# Mutational analysis of a minibinder against a putative pre-16S rRNA nuclease

The target was a putative pre-16S rRNA nuclease from an Acidimicrobiales bacterium, or possibly one domain of it.

Target sequence: MEPSEQRAGDRFAGRGLGIDLGAVRIGVALCDSNGTLATPYQTVSRSGNPNLDHQRLRALVEECDAAFVVIGVPYSLASGEIGPAAHSTLDEIEQIRRSFGEHVDVHLQDERLTSVTAEQRLTEMGIKGKRRKQLVDQIAAAVILQTWIDGETSGGSGHAHALGKG

Starting minibinder: SIKKAVEIVIEKVKEEKEKGAKEFFPLAQAKEEDEPIRVGVMQSGKTPILFADTKDIEEILEASDLLAEELKKLQ

Computed backbone of the complex, before any changes:
Amino acid sequence: MEPSEQRAGDRFAGRGLGIDLGAVRIGVALCDSNGTLATPYQTVSRSGNPNLDHQRLRALVEECDAAFVVIGVPYSLASGEIGPAAHSTLDEIEQIRRSFGEHVDVHLQDERLTSVTAEQRLTEMGIKGKRRKQLVDQIAAAVILQTWIDGETSGGSGHAHALGKG
Amino acid sequence: SIKKAVEIVIEKVKEEKEKGAKEFFPLAQAKEEDEPIRVGVMQSGKTPILFADTKDIEEILEASDLLAEELKKLQ
Repeated sequence: MEPSEQRAGDRFAGRGLGIDLGAVRIGVALCDSNGTLATPYQTVSRSGNPNLDHQRLRALVEECDAAFVVIGVPYSLASGEIGPAAHSTLDEIEQIRRSFGEHVDVHLQDERLTSVTAEQRLTEMGIKGKRRKQLVDQIAAAVILQTWIDGETSGGSGHAHALGKG
Repeated sequence: SIKKAVEIVIEKVKEEKEKGAKEFFPLAQAKEEDEPIRVGVMQSGKTPILFADTKDIEEILEASDLLAEELKKLQ
């Protein structure tokens, strides 16, 4: 089996997904291997069975041929302060790593700075109900992914760190 | 077309920046059908986010490439 080849000039080994692990819905965002702009992509509704939810996330990784994912965490990576919501998120992230396998790099991004302005703007455009809630979650995932991309392209300061495995 | 919609979005971004707006969400319609695809950017933090209400990966990536190129010119 030949290892994957990264194209010359690309910032990343392939496409990437951003993931917002919400309690009711999981938001998913997408970027290309050039790491230019993140965009809302999909929503996974919580089924009550985490293994099934993670299988659905793995299916999206395969559909996009994603090389990495960025998952939001509700704590500061720089300070290391960890609250109850962060502990629950970290536990689920480990389950997700097992489900995805080692060929998909998993990175973490501090999501405490996620904006809530999206819901107001979507309402102004006439997007309502379930569609609006799904888009809000997807936009949150896009903010997570874009913030991580910006950290990776700003000269390697180390403020946004990868926890990926080779 | 997605290219035409991107041009409209970029003009709106320029207008918002000239007004000193720090947050904005300009959109344009990429298709004229009953279920139009909207393309835009959402500026709420440091880097804008692409918005495209389609699940077609190739349409998303085309819009992303075009918007990213135009946004670099505005720096």

All structures and effects on binding described here came from computation, not experiment.

## 1. Pro48Ser

Pro48, in the binder's third strand, made only glancing contact with the target's Leu37 and Gln146. Replacing it with serine increased predicted affinity, and the variant became the template, the best design so far and the basis for further mutation.

Serine touched the same residues just as lightly. Elsewhere, binder Phe51 gained packing on target Met125 and binder Leu71 on target Leu37, while binder Thr47 lost a hydrogen bond to target Asp150. Proline lacks a backbone NH and fits poorly in strands, so its removal may have helped this strand settle against the target.

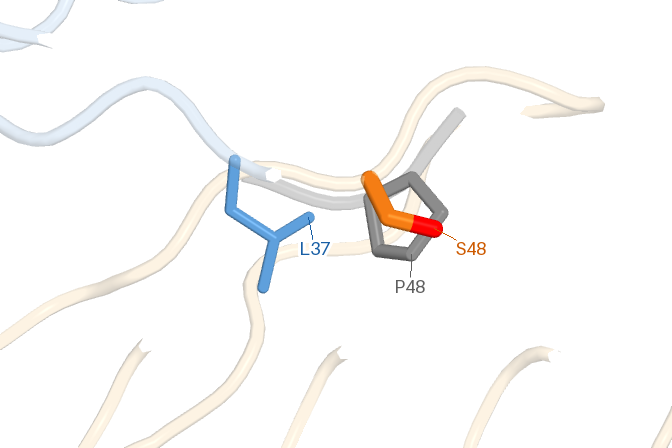
Pro48Ser beside target Leu37, with the old side chain gray, the new one orange and target residues blue, as in all close-ups. Only one of the repeated predictions is pictured each time, with dashes for its possible hydrogen bonds; only those that persist from model to model count as bonds in the text.

## 2. Ile49Tyr + Phe51Asn

In the same strand, Ile49 packed against the target's Ala142, Val143 and Gln146, and Phe51 against its Met125. With both mutated, predicted affinity fell sharply, and the template was retained.

The variant could not be placed on the target with confidence. Tyrosine may have been too large for the helical surface that isoleucine fitted, and asparagine offers a methionine little hydrophobic contact. Either mutation could have been responsible.

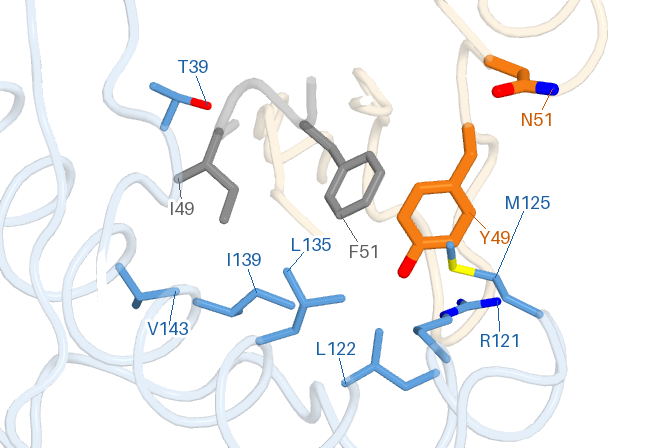
Ile49Tyr + Phe51Asn overlaid on the template's pose, near target Thr39, Arg121, Leu122, Met125, Leu135, Ile139 and Val143.

## 3. Ile57Leu + Lys72Leu

Both positions lay in the binder's second helix, where Ile57 rested on target Tyr41 and Lys72 had no persistent target contact. Predicted affinity increased, and both leucines were carried forward.

Leu57 kept the Tyr41 contact and also reached target Cys64, whereas Leu72 still had no regular partner. Binder Asp65 gained a hydrogen bond to target Ser33. Leucine suits helices well and may have fitted this hydrophobic patch better than the β-branched isoleucine, but the two mutations were not tested separately.

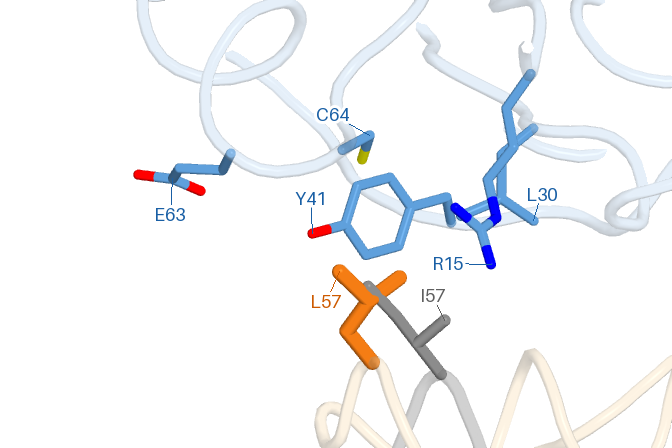
Ile57Leu among target Arg15, Leu30, Tyr41, Glu63 and Cys64.

## 4. Glu23Ile

Glu23, in a binder loop, formed a salt bridge with target Arg121. Isoleucine at this position caused a large decrease in predicted affinity and was not adopted.

No reliable binding mode emerged. A hydrocarbon side chain cannot pair with arginine's positive charge, so the result suggested that the salt bridge helped to anchor the loop.

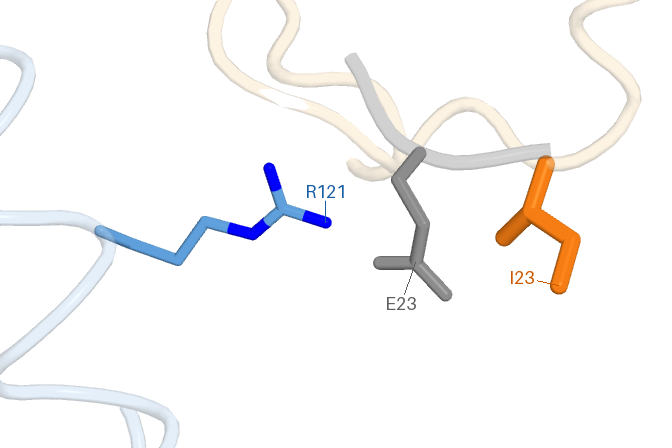
Glu23Ile overlaid on the template's pose, facing target Arg121.

## 5. Leu71Gly

Near the end of the binder's second helix, Leu71 packed against target Leu37. The glycine variant had lower predicted affinity, leaving the template unchanged.

Gly71 made no lasting contact. Binder Ile60 also lost its packing on target Leu30, and binder Asp65 its hydrogen bonds to target Ser33, although binder Arg38 gained contact with target Met125. Glycine removed a hydrophobic contact and, being flexible, probably loosened the helix as well.

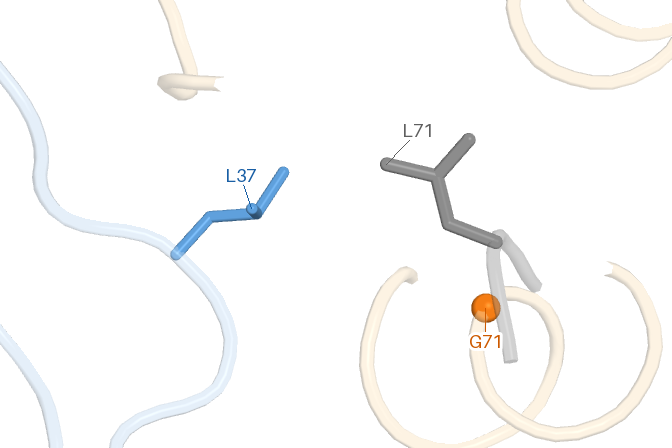
Leu71Gly next to target Leu37.

## 6. Phe25Val + Leu50Lys

The binder's loop residue Phe25 lay against target Arg121 and Met125. Leu50, in the third strand, packed on target Leu37 and Thr39 and shared a backbone hydrogen bond with target Ala38. Predicted affinity dropped steeply for the double mutant, which was discarded.

The model gave no dependable arrangement of the complex. Valine has much less reach than phenylalanine, and lysine would bring a charge into a largely nonpolar site where binder and target strands paired. Both explanations were plausible, and neither was isolated.

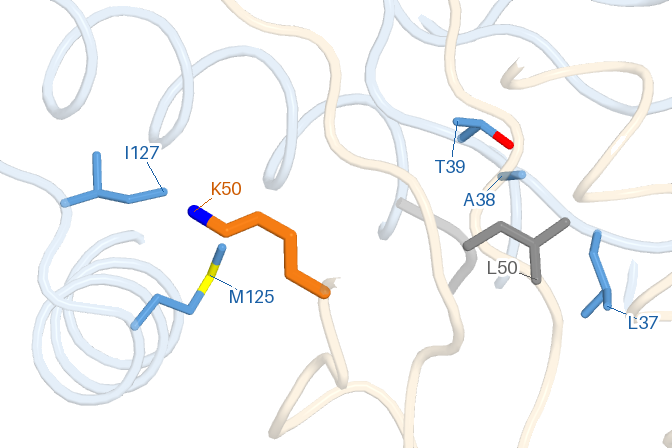
Leu50Lys overlaid on the template's pose, with target Leu37, Ala38, Thr39, Met125 and Ile127.

## 7. Glu23Pro + Ser48Ala

This variant altered binder Glu23, the salt-bridge partner of target Arg121, and binder Ser48, which grazed target Leu37 and Gln146. The result was a large decrease in predicted affinity, and neither mutation was kept.

Pro23 had no stable contact, while Ala48 brushed the same residues as serine, along with target Ala38. Binder Leu50 lost its packing on target Leu37, and binder Leu57 gained contact with target Glu63. Given the behavior of Glu23Ile, the missing salt bridge was the likelier cause, though a contribution from alanine could not be excluded.

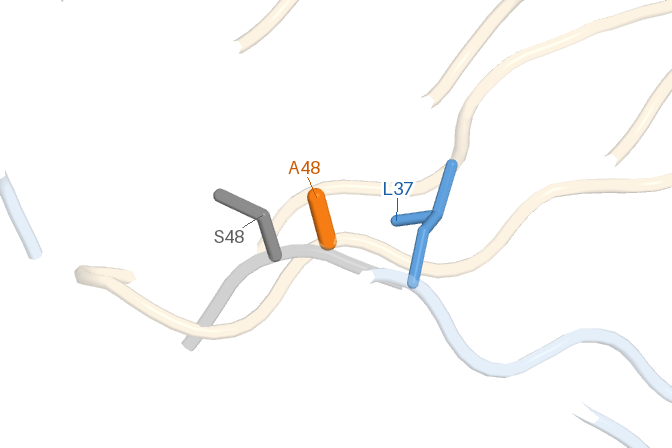
Ser48Ala beside target Leu37.

## 8. Asp65Tyr

Asp65, in the binder's second helix, hydrogen-bonded to the side chain and backbone of target Ser33, but also sat close to the like-charged target Asp32. Mutation to tyrosine greatly decreased predicted affinity, so aspartate stayed.

The variant's position on the target was left uncertain. Any relief of charge repulsion was apparently outweighed by losing the hydrogen bonds, or by the difficulty of fitting an aromatic ring against this polar loop.

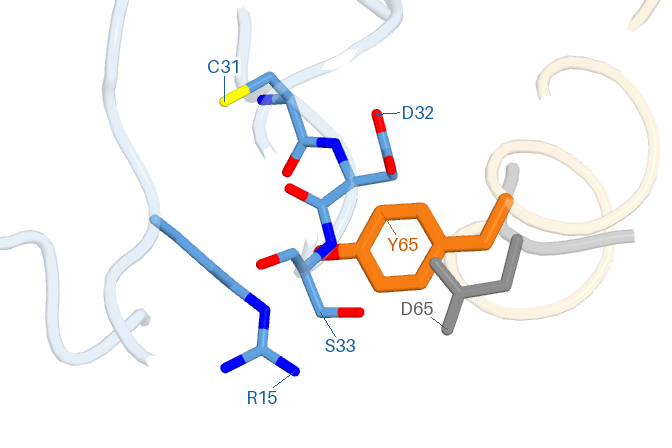
Asp65Tyr overlaid on the template's pose, near target Arg15, Cys31, Asp32 and Ser33.

## 9. Ser44Met + Ala52Val

Ser44, in the binder's second strand, only skimmed target Arg121, and Ala52, in the third, was similarly marginal at target Thr39. Together the mutations raised predicted affinity, giving a new template.

Met44 lightly touched target Ser115 and Val143, Val52 remained in slight contact with Thr39, and binder Leu72 now packed on target Thr36. These small changes did not clearly explain the gain. Valine's preference for strands may have contributed, but neither mutation could be credited alone.

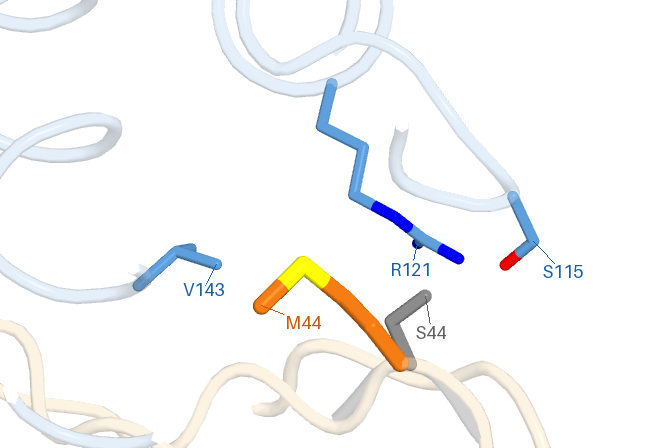
Ser44Met with target Ser115, Arg121 and Val143.

## 10. Ser64Gln

Binder Ser64, in the second helix, was in faint contact with target Asp32 and Thr39. With glutamine in its place, predicted affinity decreased, and the template stood.

Gln64 nevertheless hydrogen-bonded to the target backbone at Leu30, Asp32 and Leu37 and packed on Cys31 and Asp32. Binder Met44, Leu67 and Ala68 also gained packing. However, binder Leu57 lost target Tyr41, binder Ile60 lost target Leu30, and binder Asp65 lost its bond to the target Ser33 backbone. The longer side chain may have wedged the helix out of position, trading established contacts for less valuable ones.

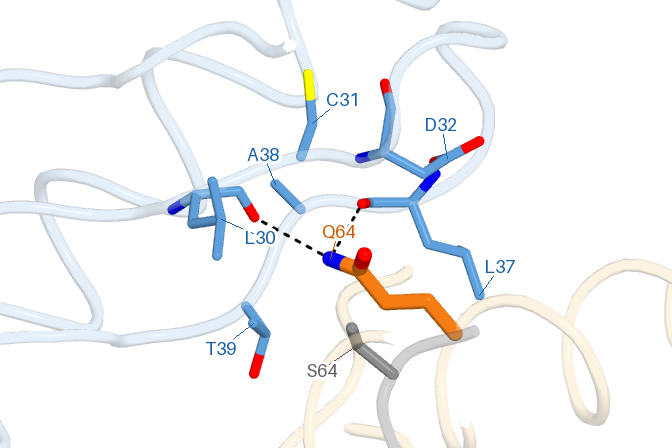
Ser64Gln among target Leu30, Cys31, Asp32, Leu37, Ala38 and Thr39.

## 11. Ile60Phe

One helical turn earlier, binder Ile60 packed on target Leu30 and Tyr41. Phenylalanine brought an increase in predicted affinity and was incorporated into the template.

The ring retained both contacts and extended to target Thr39 and Pro40, probably covering this hydrophobic patch more completely. Binder Val52 now packed on Thr39, and binder Asp65 formed a salt bridge with target Arg15. These gains appeared to outweigh the loss of binder Leu50's backbone hydrogen bond to Thr39 and of packing by binder Phe51 and Leu57 on target Met125 and Cys64, respectively.

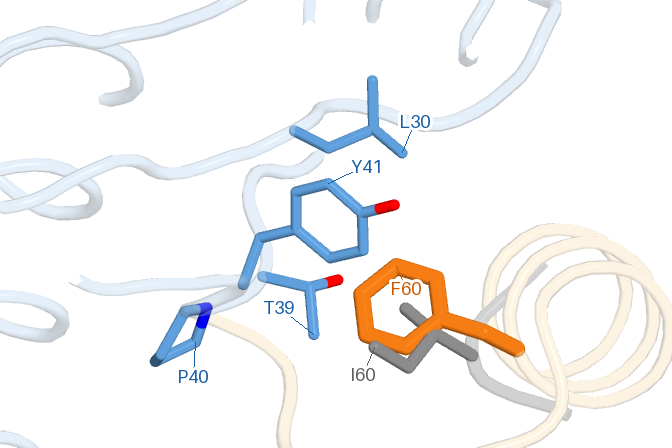
Ile60Phe against target Leu30, Thr39, Pro40 and Tyr41.

## 12. Glu23Gln

Binder Glu23, still paired with target Arg121, was exchanged for its neutral amide counterpart. Predicted affinity decreased markedly, and glutamate was retained.

Gln23 no longer engaged the arginine and merely brushed target Thr117. Because glutamine preserves glutamate's size and can still form hydrogen bonds, the negative charge itself seemed to be what mattered, consistent with the isoleucine and proline variants.

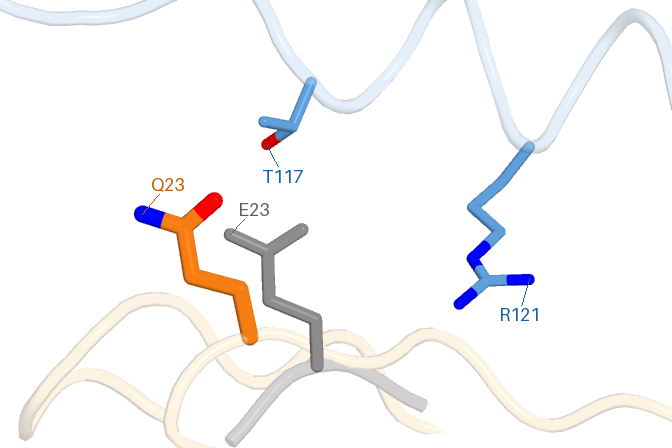
Glu23Gln with target Thr117 and Arg121.

## 13. Leu27Ile

Leu27, in the binder's first strand, packed against target Met125. Its isomer isoleucine left predicted affinity essentially unchanged, and the template kept leucine.

Ile27 made the same contact. The flexible methionine side chain presumably accommodated either branching pattern.

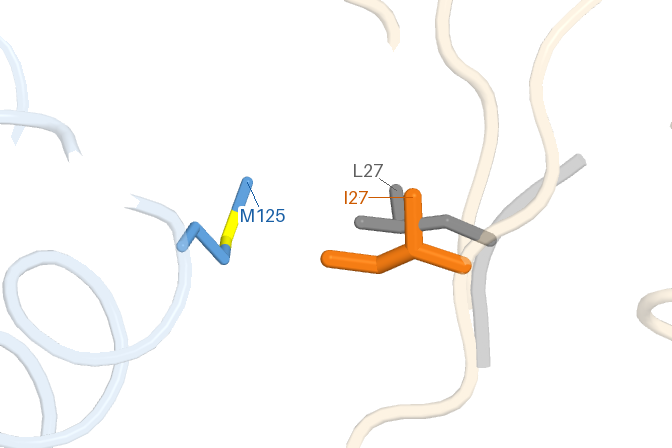
Leu27Ile against target Met125.

## 14. Val52Leu + Asp53Leu

In the binder's third strand, Val52 packed on target Thr39 and Asp53 formed a salt bridge with target Arg131. A decrease in predicted affinity followed, and the pair was set aside.

Leu52 still contacted Thr39, while Leu53 packed on target Leu135 in place of the salt bridge. Binder Ile49 and Phe51 gained packing on target Ala38 and Met125, respectively. The added hydrophobic contact probably failed to repay the lost charge pair, although leucine at position 52 may also have carried a cost.

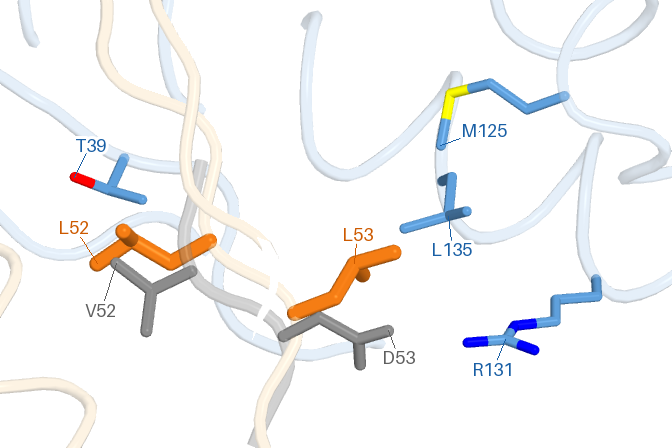
Val52Leu + Asp53Leu near target Thr39, Met125, Arg131 and Leu135.

## 15. Ser48Arg

Binder Ser48 remained at the fringe of target Leu37 and Gln146. Arginine made no appreciable difference to predicted affinity, and serine was kept.

Arg48 packed on Leu37, and binder Phe51 regained contact with target Met125, but no salt bridge formed. The similar performance of such different side chains suggested that the earlier gain here came mainly from removing proline.

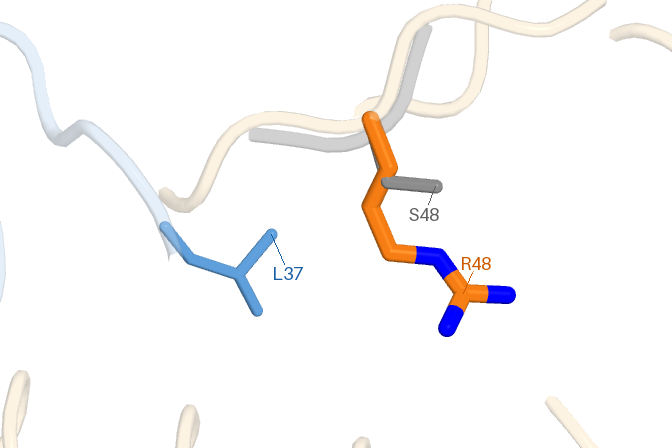
Ser48Arg beside target Leu37.

## The final design and the target's preferences

The best design was variant 11, which carried Ser44Met + Pro48Ser + Ala52Val + Ile57Leu + Ile60Phe + Lys72Leu. Its predicted affinity was far higher than that of the starting minibinder, and its interface was modelled with confidence.

Final sequence: SIKKAVEIVIEKVKEEKEKGAKEFFPLAQAKEEDEPIRVGVMQMGKTSILFVDTKDLEEFLEASDLLAEELLKLQ

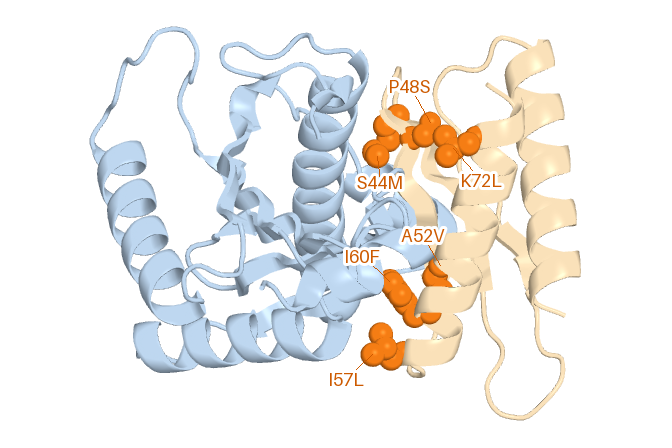
The final complex, with the target pale blue, the binder pale orange and the side chains that differ from the start as orange spheres.

The predictions favored a hydrophobic interface built around the pairing of binder Leu50 with the backbone of target Ala38. On one side, the binder's second helix was best served by aromatic Phe60 over target Leu30, Thr39, Pro40 and Tyr41, with aliphatic Leu57 on target Tyr41 and Leu71 on target Leu37. On the other, binder Phe25, Leu27, Met42 and Ile49 presented nonpolar side chains to the target helices bearing Met125, Ile139 and Ala142. Position 27 accepted leucine or isoleucine, and position 48 serine or arginine.

The target's arginines favored acidic partners on the binder: most clearly Glu23 for Arg121, then Asp65 for Arg15 and the neighboring Ser33 loop, and probably Asp53 for Arg131. The predictions argued against neutralizing these acids, placing proline at binder position 48 or glycine at 71, and enlarging Ser64 to glutamine. They also disfavored polar or charged substitutions and large size changes among binder positions 25, 49, 50 and 51, although these were tested only in pairs.